Side-chain swaps in a minibinder against a Phytophthora necrosis inducing protein

The binder covers a surface of the Phytophthora necrosis inducing protein formed largely by β-strands rich in aromatic residues, bordered by loops and helical segments. The 81-residue minibinder lays its first helix across these strands and pairs its first strand with one of them. All structures and binding effects described here are computed, and none is measured.

Target sequence: MLQSPLIVAAIAFSTVQAEVIDHDQVVPFAQPTPTSVSQAAAVNFKPQLHITNGCHPYPAVDADGNTSGGLNPTGSSSAGCKGSGYGSQIYGRSTWYNGVWATMYSWYFPKDSPASGFGHRQDWEHIVVWFNNPAVASPEILAVST

Starting binder: GANVPNSKDAEALARDFFDKFDEFFEEMERLQQIPDPEERRREKRRAYEDFMRAMAEDPDGEDVEFYPLGPGASARVTRSQ

Co-folded model of the target and the binder:
Amino acid sequence: MLQSPLIVAAIAFSTVQAEVIDHDQVVPFAQPTPTSVSQAAAVNFKPQLHITNGCHPYPAVDADGNTSGGLNPTGSSSAGCKGSGYGSQIYGRSTWYNGVWATMYSWYFPKDSPASGFGHRQDWEHIVVWFNNPAVASPEILAVST
Amino acid sequence: GANVPNSKDAEALARDFFDKFDEFFEEMERLQQIPDPEERRREKRRAYEDFMRAMAEDPDGEDVEFYPLGPGASARVTRSQ
Repeated sequence: MLQSPLIVAAIAFSTVQAEVIDHDQVVPFAQPTPTSVSQAAAVNFKPQLHITNGCHPYPAVDADGNTSGGLNPTGSSSAGCKGSGYGSQIYGRSTWYNGVWATMYSWYFPKDSPASGFGHRQDWEHIVVWFNNPAVASPEILAVST
Repeated sequence: GANVPNSKDAEALARDFFDKFDEFFEEMERLQQIPDPEERRREKRRAYEDFMRAMAEDPDGEDVEFYPLGPGASARVTRSQ
């Protein structure tokens, strides 16, 4: 079993360039091969996002620590954000919450601009899937929250 | 079920996640103003490392897993028409 402190130390000594970069230059993380049962469940239940208007999802941060600068909320709702040439990204986060195992899936968008007016640079959407047992790869879904 | 979580529980999880991301974005933009390039890079690296640690921590000290999951929409976009 790999020892986390040694791997973290090696990564920490890389020449990572943590810059704010253009939203369409952020490279997504590859989906890892699951190394734990809970991670396998997160992969198994990864949702599909249906895009009908506005931005497509983009990566927010890359492996080098660069972050998306986003987009000013100008132009049409999807101006400048019809999809990353590098691909999209979903972020997963799993934890216990009030005795129930939760996995939150989230998507980043460079802007939230419903019209020509003032919207927001940077936006997020999410769902939470609640499970009965993180110790198995195919747990029962107790609820889905949006 | 009495133990089934509701939308308020999901909002609490989402708020923690988005607050941490928002703080990170704000910190990175603030650090962009540092005139010295070496200081700027050092501070941004620290901010990134702090962010990654914060995303892996529950405020109450429970185990938290944070991981990118690959493409979120481009591979499985559900078409409405």

Each candidate makes swaps in the working design, the best binder so far, and its swaps are carried forward only where stated.

1. N6Q lengthens a first-helix amide that only grazes target S145. Once it is introduced, the predicted interaction persists essentially unaltered. Q6 finds no stable partner, which suggests that neither amide contributes much in this setting.

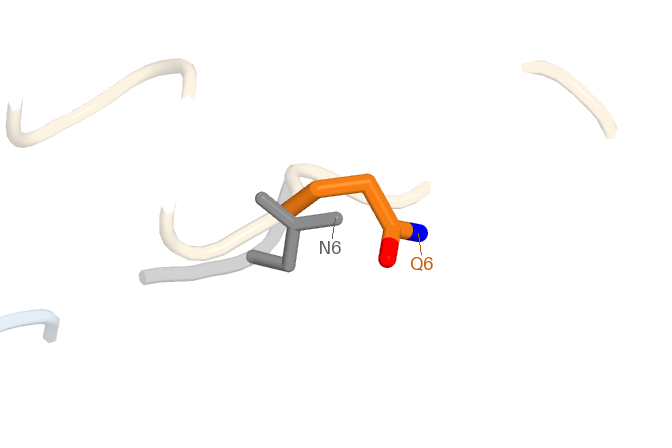
N6Q is shown with the old side chain gray and the new one orange; target residues, blue in other close-ups, are too distant to appear. The close-ups each come from a single predicted structure, whose polar contacts are dashed; the text goes by what most predictions agree on, which may be fewer bonds.

2. Y67F removes the hydroxyl from a strand residue that hydrogen-bonds to target S94 and rests against A42 and G92. In this variant, the modelled interaction is preserved. F67 keeps that packing and its backbone pairing with target G92 while adding Q39, so the hydroxyl appears dispensable.

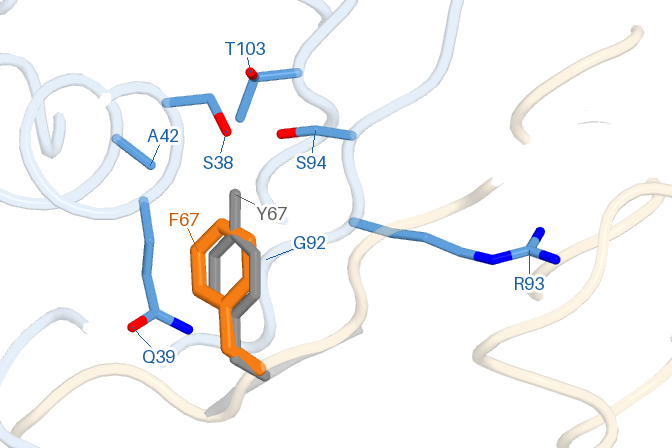
Y67F beside target Q39, A42, G92 and S94.

3. L69H + A73Y alters a strand leucine lodged against target K46, I90 and Y105, and a loop alanine skimming S88. The variant is predicted to be affinity-lowering. Y73 gains target F45 and a backbone bond with K46, but H69 loses Y105 and the backbone pairing with I90. Polar histidine may suit this largely hydrophobic site poorly, although its effect is not isolated.

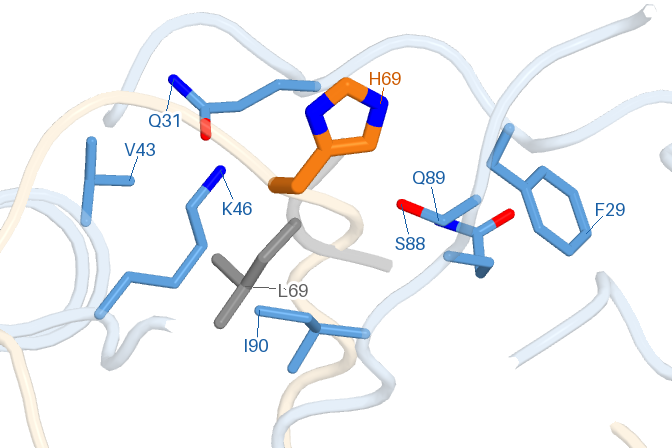
L69H among target V43, K46, Q89 and I90.

4. D9I + L69H combines the same leucine swap with replacement of a helical aspartate lying against target Y97 and W130. The variant is predicted to perform worse than the working design. I9 retains only Y97, while H69 keeps its backbone pairing with target I90 but none of the leucine's packing. Two setbacks sharing L69H cast suspicion on the histidine.

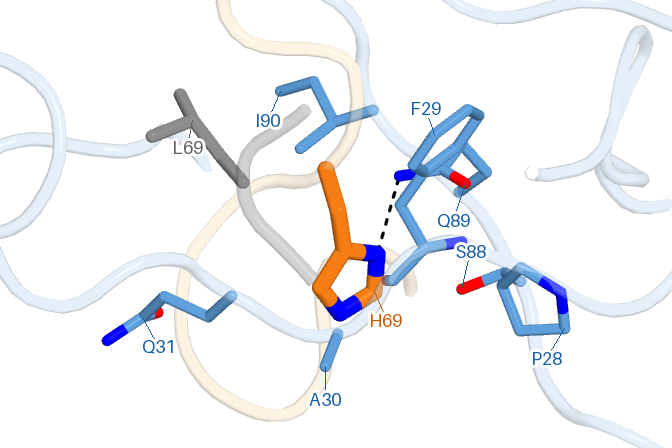
L69H near target F29, Q31, Q89 and I90.

5. A14T + F18I changes two first-helix residues, the alanine touching target H126 and the phenylalanine S106, W124 and H126. Once both swaps are introduced, the computed interaction stays about the same. T14 hydrogen-bonds to target H126 and reaches M104, whereas I18 retains only W124, so gains may offset losses.

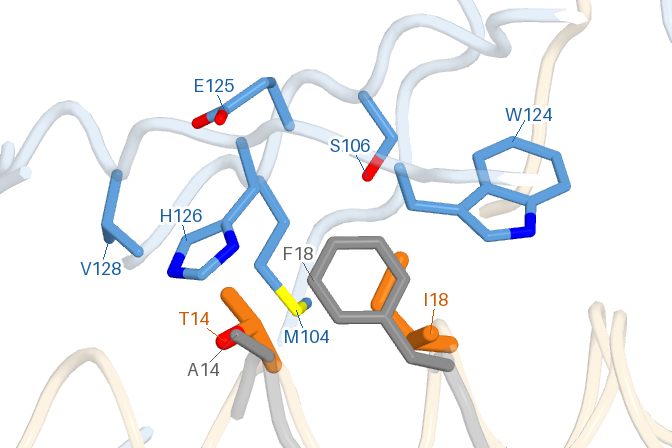
A14T + F18I with target M104, S106, W124 and H126.

6. M28F puts a ring in place of a helical methionine that meets target A18 and T67. In this variant, the predicted interaction is weakened. F28 keeps both partners, but binder F21 loses target A60 and V61; the stiffer, bulkier side chain may displace the helix.

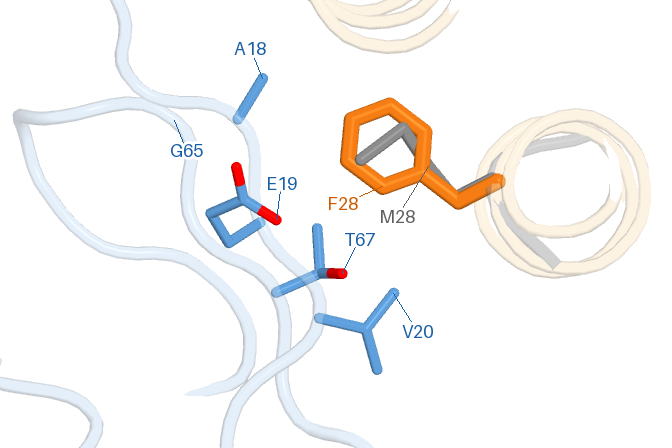
M28F against target A18 and T67.

7. R45L replaces a second-helix arginine in marginal contact with target V16 and A18. The variant is modelled as affinity-preserving. L45 settles against V16 while binder M28 loses target T67, plausibly an even exchange.

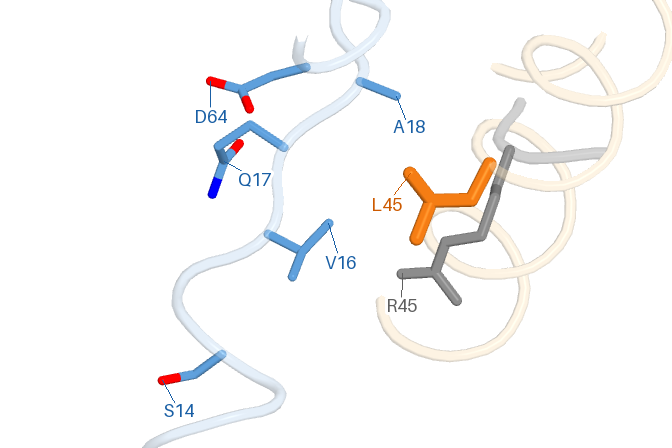
R45L near target V16 and A18.

8. F21Q + K44E replaces a first-helix ring seated on target A60, V61 and W124, and a second-helix lysine that touches A18 and forms a salt bridge with E19. The variant is expected to perform worse than the working design. Q21 keeps only W124, and E44 only A18. Lost hydrophobic packing and charge reversal near an acidic residue could both contribute.

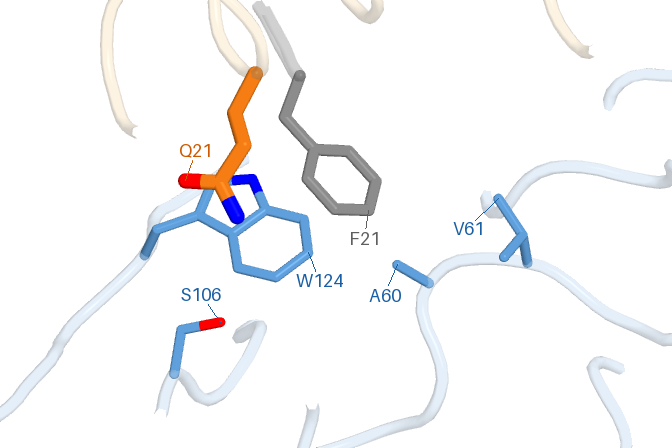
F21Q with target A60, V61 and W124.

9. P5E + F17H changes a loop proline touching target V100 and W130, and a helical phenylalanine surrounded by Y91, R93, M104, S106 and W124. Once the pair is introduced, the predicted interaction weakens. The binder cannot be placed reliably, so no new contacts explain the result; polar groups in hydrophobic surroundings are one possible cause.

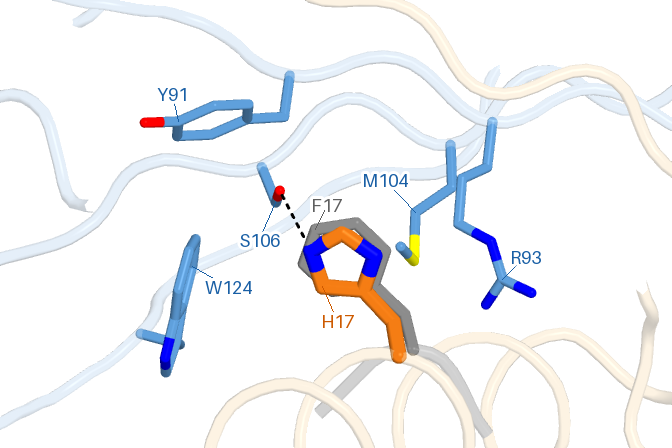
F17H with target Y91, R93, M104, S106 and W124.

10. F18V + M52Y shrinks the residue facing target S106, W124 and H126 and replaces a second-helix methionine with no stable partner. In this variant, the modelled interaction is strengthened, and both swaps enter the working design. V18 retains W124, Y52 brushes target F29, and binder L13 and F17 gain target M104 and G92, respectively. The first helix may seat better, but neither swap can be credited alone.

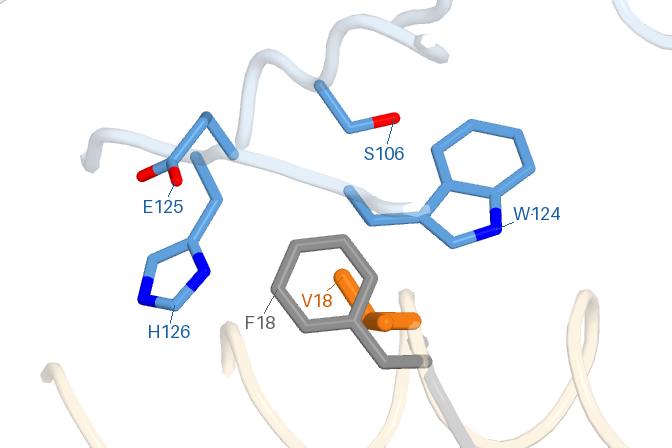
F18V beside target S106, W124 and H126.

11. E11F + E65Y removes two glutamates, one on the helix grazing target H126 and one on the strand hydrogen-bonded to S36 and S38. The variant is predicted to be strongly affinity-lowering. F11 has no lasting contact; Y65 keeps its backbone pairing and meets target W101, but loses the bonds to S36 and S38. Their loss is a plausible cause, though F11 may contribute.

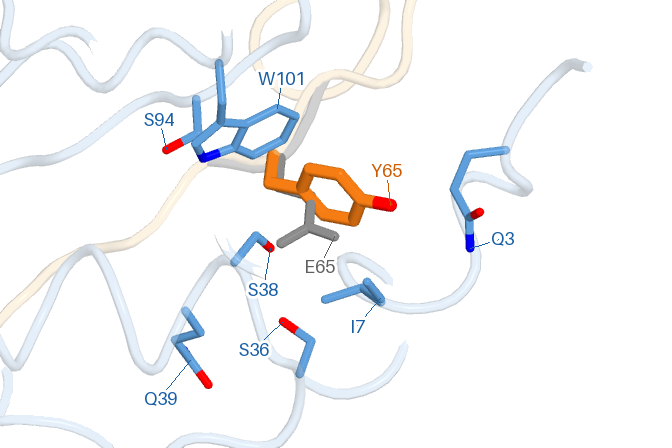
E65Y among target S36, S38, S94 and W101.

12. F21L + F24K removes helical rings that now rest on target Y91 and W124, and on T67, respectively. The variant is predicted to perform far worse than the working design. No dependable binding arrangement emerges, so lost aromatic packing is only a tentative explanation.

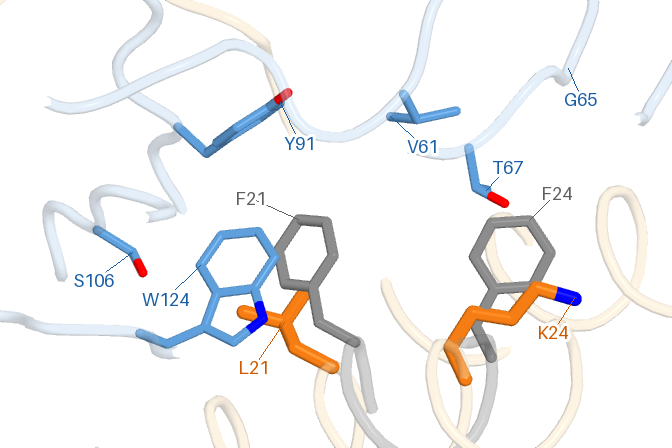
F21L + F24K with target V61, T67, Y91 and W124.

13. V4L + F25H alters a loop valine touching target L142 and a helical ring contacting A60, T67, S68, Y108 and Q122. Once these swaps are introduced, the computed interaction weakens. L4 keeps L142, while H25 hydrogen-bonds to target Q122 and the S68 backbone but leaves A60, T67 and Y108. The polar bonds apparently fail to repay the lost packing.

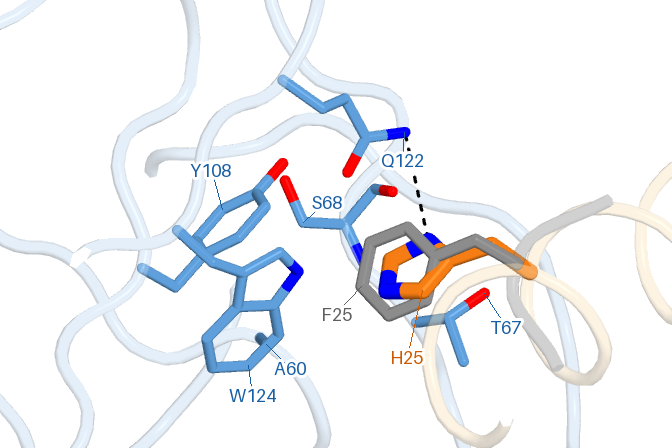
F25H among target A60, T67, S68, Y108 and Q122.

14. K20L + Q32S replaces a helical lysine lying against like-charged target R93 and a glutamine skirting E19 and V20. In this variant, the predicted interaction is preserved. L20 only grazes R93, and S32 only V20; any relief of repulsion may be cancelled by looser contact.

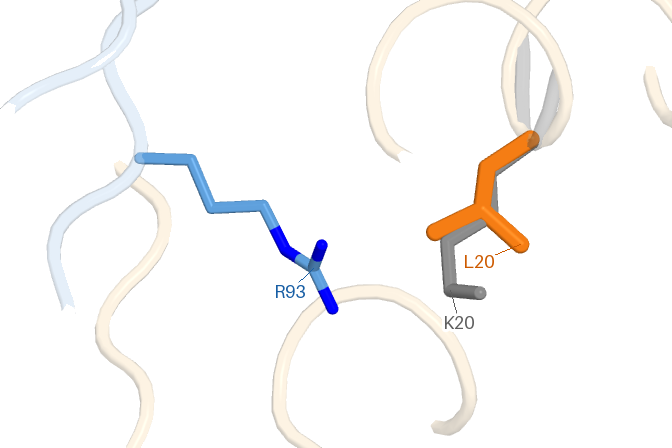
K20L beside target R93.

15. V18Q + F21Y adds polar groups to two residues touching target W124, the latter also meeting Y91. The variant is modelled as strongly affinity-lowering. Q18 hardly reaches W124, and Y21 keeps it while exchanging Y91 for A60. This patch probably accommodates polar groups poorly.

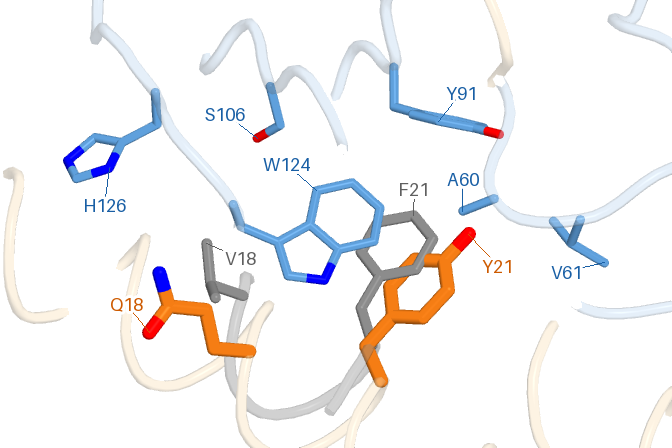
V18Q + F21Y with target A60, Y91 and W124.

16. F21Y + F24I again adds a hydroxyl to the ring facing target Y91 and W124, and shortens the residue resting on T67. The variant is expected to perform far worse than the working design. Y21 again trades Y91 for A60, and I24 has no steady partner. The recurrence implicates tyrosine, although losing the F24 ring may also matter.

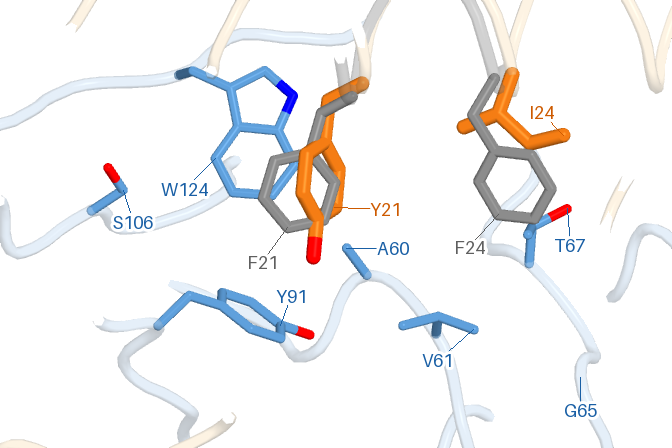
F21Y + F24I with target A60, T67, Y91 and W124.

17. N6Q + D9Y changes an asparagine without stable contacts and an aspartate hydrogen-bonded to target Y97. Once both swaps are introduced, the predicted interaction strengthens greatly, and they are carried forward. Y9 spreads over target T95, Y97 and W130, and Q6 also meets W130. Since N6Q alone is neutral in the starting binder, the new ring is the likelier contributor, though the two may cooperate.

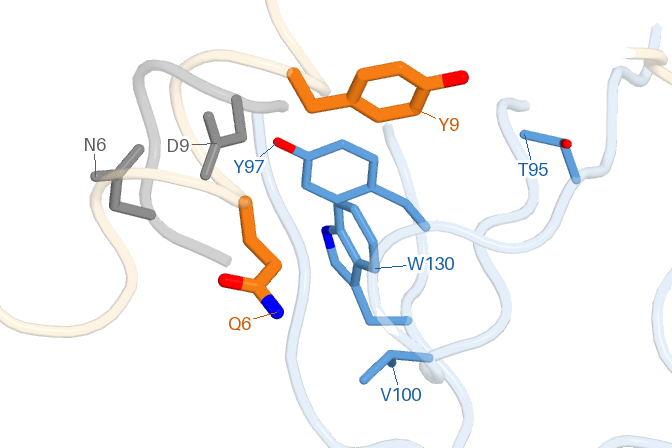
N6Q + D9Y with target T95, Y97, V100 and W130.

18. P68I replaces a strand proline whose only partner is target F29. In this variant, the computed interaction is strengthened, and the swap joins the working design. I68 keeps F29 and adds target Q89 and Y91. Isoleucine probably helps through its larger hydrophobic surface and its preference for strand geometry.

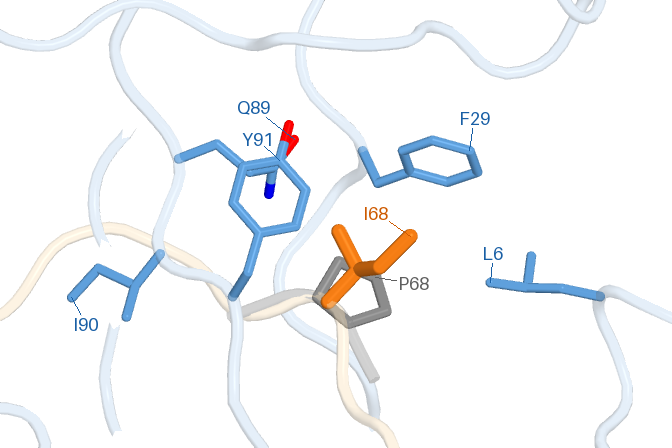
P68I against target F29, Q89 and Y91.

19. K20W + R79W replaces the lysine near target R93 and a loop arginine that forms a salt bridge with D123 and touches E125. The variant is predicted to be strongly affinity-lowering. W20 scarcely meets R93, while W79 lies against target I127 and T146 and makes backbone bonds with Q48 and H50. The bridge to D123 disappears, as do those from binder D16 and E29 to target R93 and R121, suggesting a costly rearrangement.

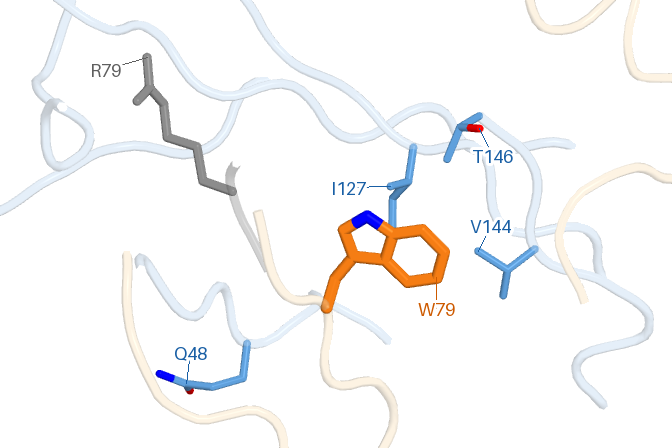
R79W near target Q48, I127 and T146, with the old binder superimposed on the new pose.

The best design is candidate 18, which carries N6Q + D9Y + F18V + M52Y + P68I and is predicted to bind far better than the starting binder, with a confidently modelled interface.

Final binder: GANVPQSKYAEALARDFVDKFDEFFEEMERLQQIPDPEERRREKRRAYEDFYRAMAEDPDGEDVEFYILGPGASARVTRSQ

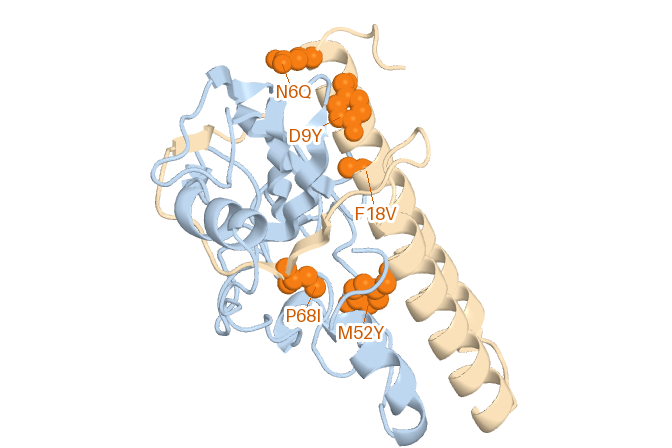
The final complex, with the target pale blue, the binder pale orange and side chains that differ from the start as orange spheres.

Against this target, the predictions favor a largely hydrophobic helix face beside a paired strand. On the binder's helix, they favor tyrosine at 9 against target Y97 and W130, a nonpolar residue such as valine at 18, and flexible methionine over phenylalanine at 28. They also favor keeping phenylalanines at 17, 21, 24 and 25, across the surface spanning target Y91, W124 and T67. On the binder's strand, they favor glutamate at 65 for hydrogen bonding to target serines, either tyrosine or phenylalanine at 67, isoleucine at 68 and leucine at 69. They disfavor polar replacements at binder 17, 18, 21, 25 and 69, and loss of the salt bridges from binder K44 and R79, although these cautions all rest on paired swaps.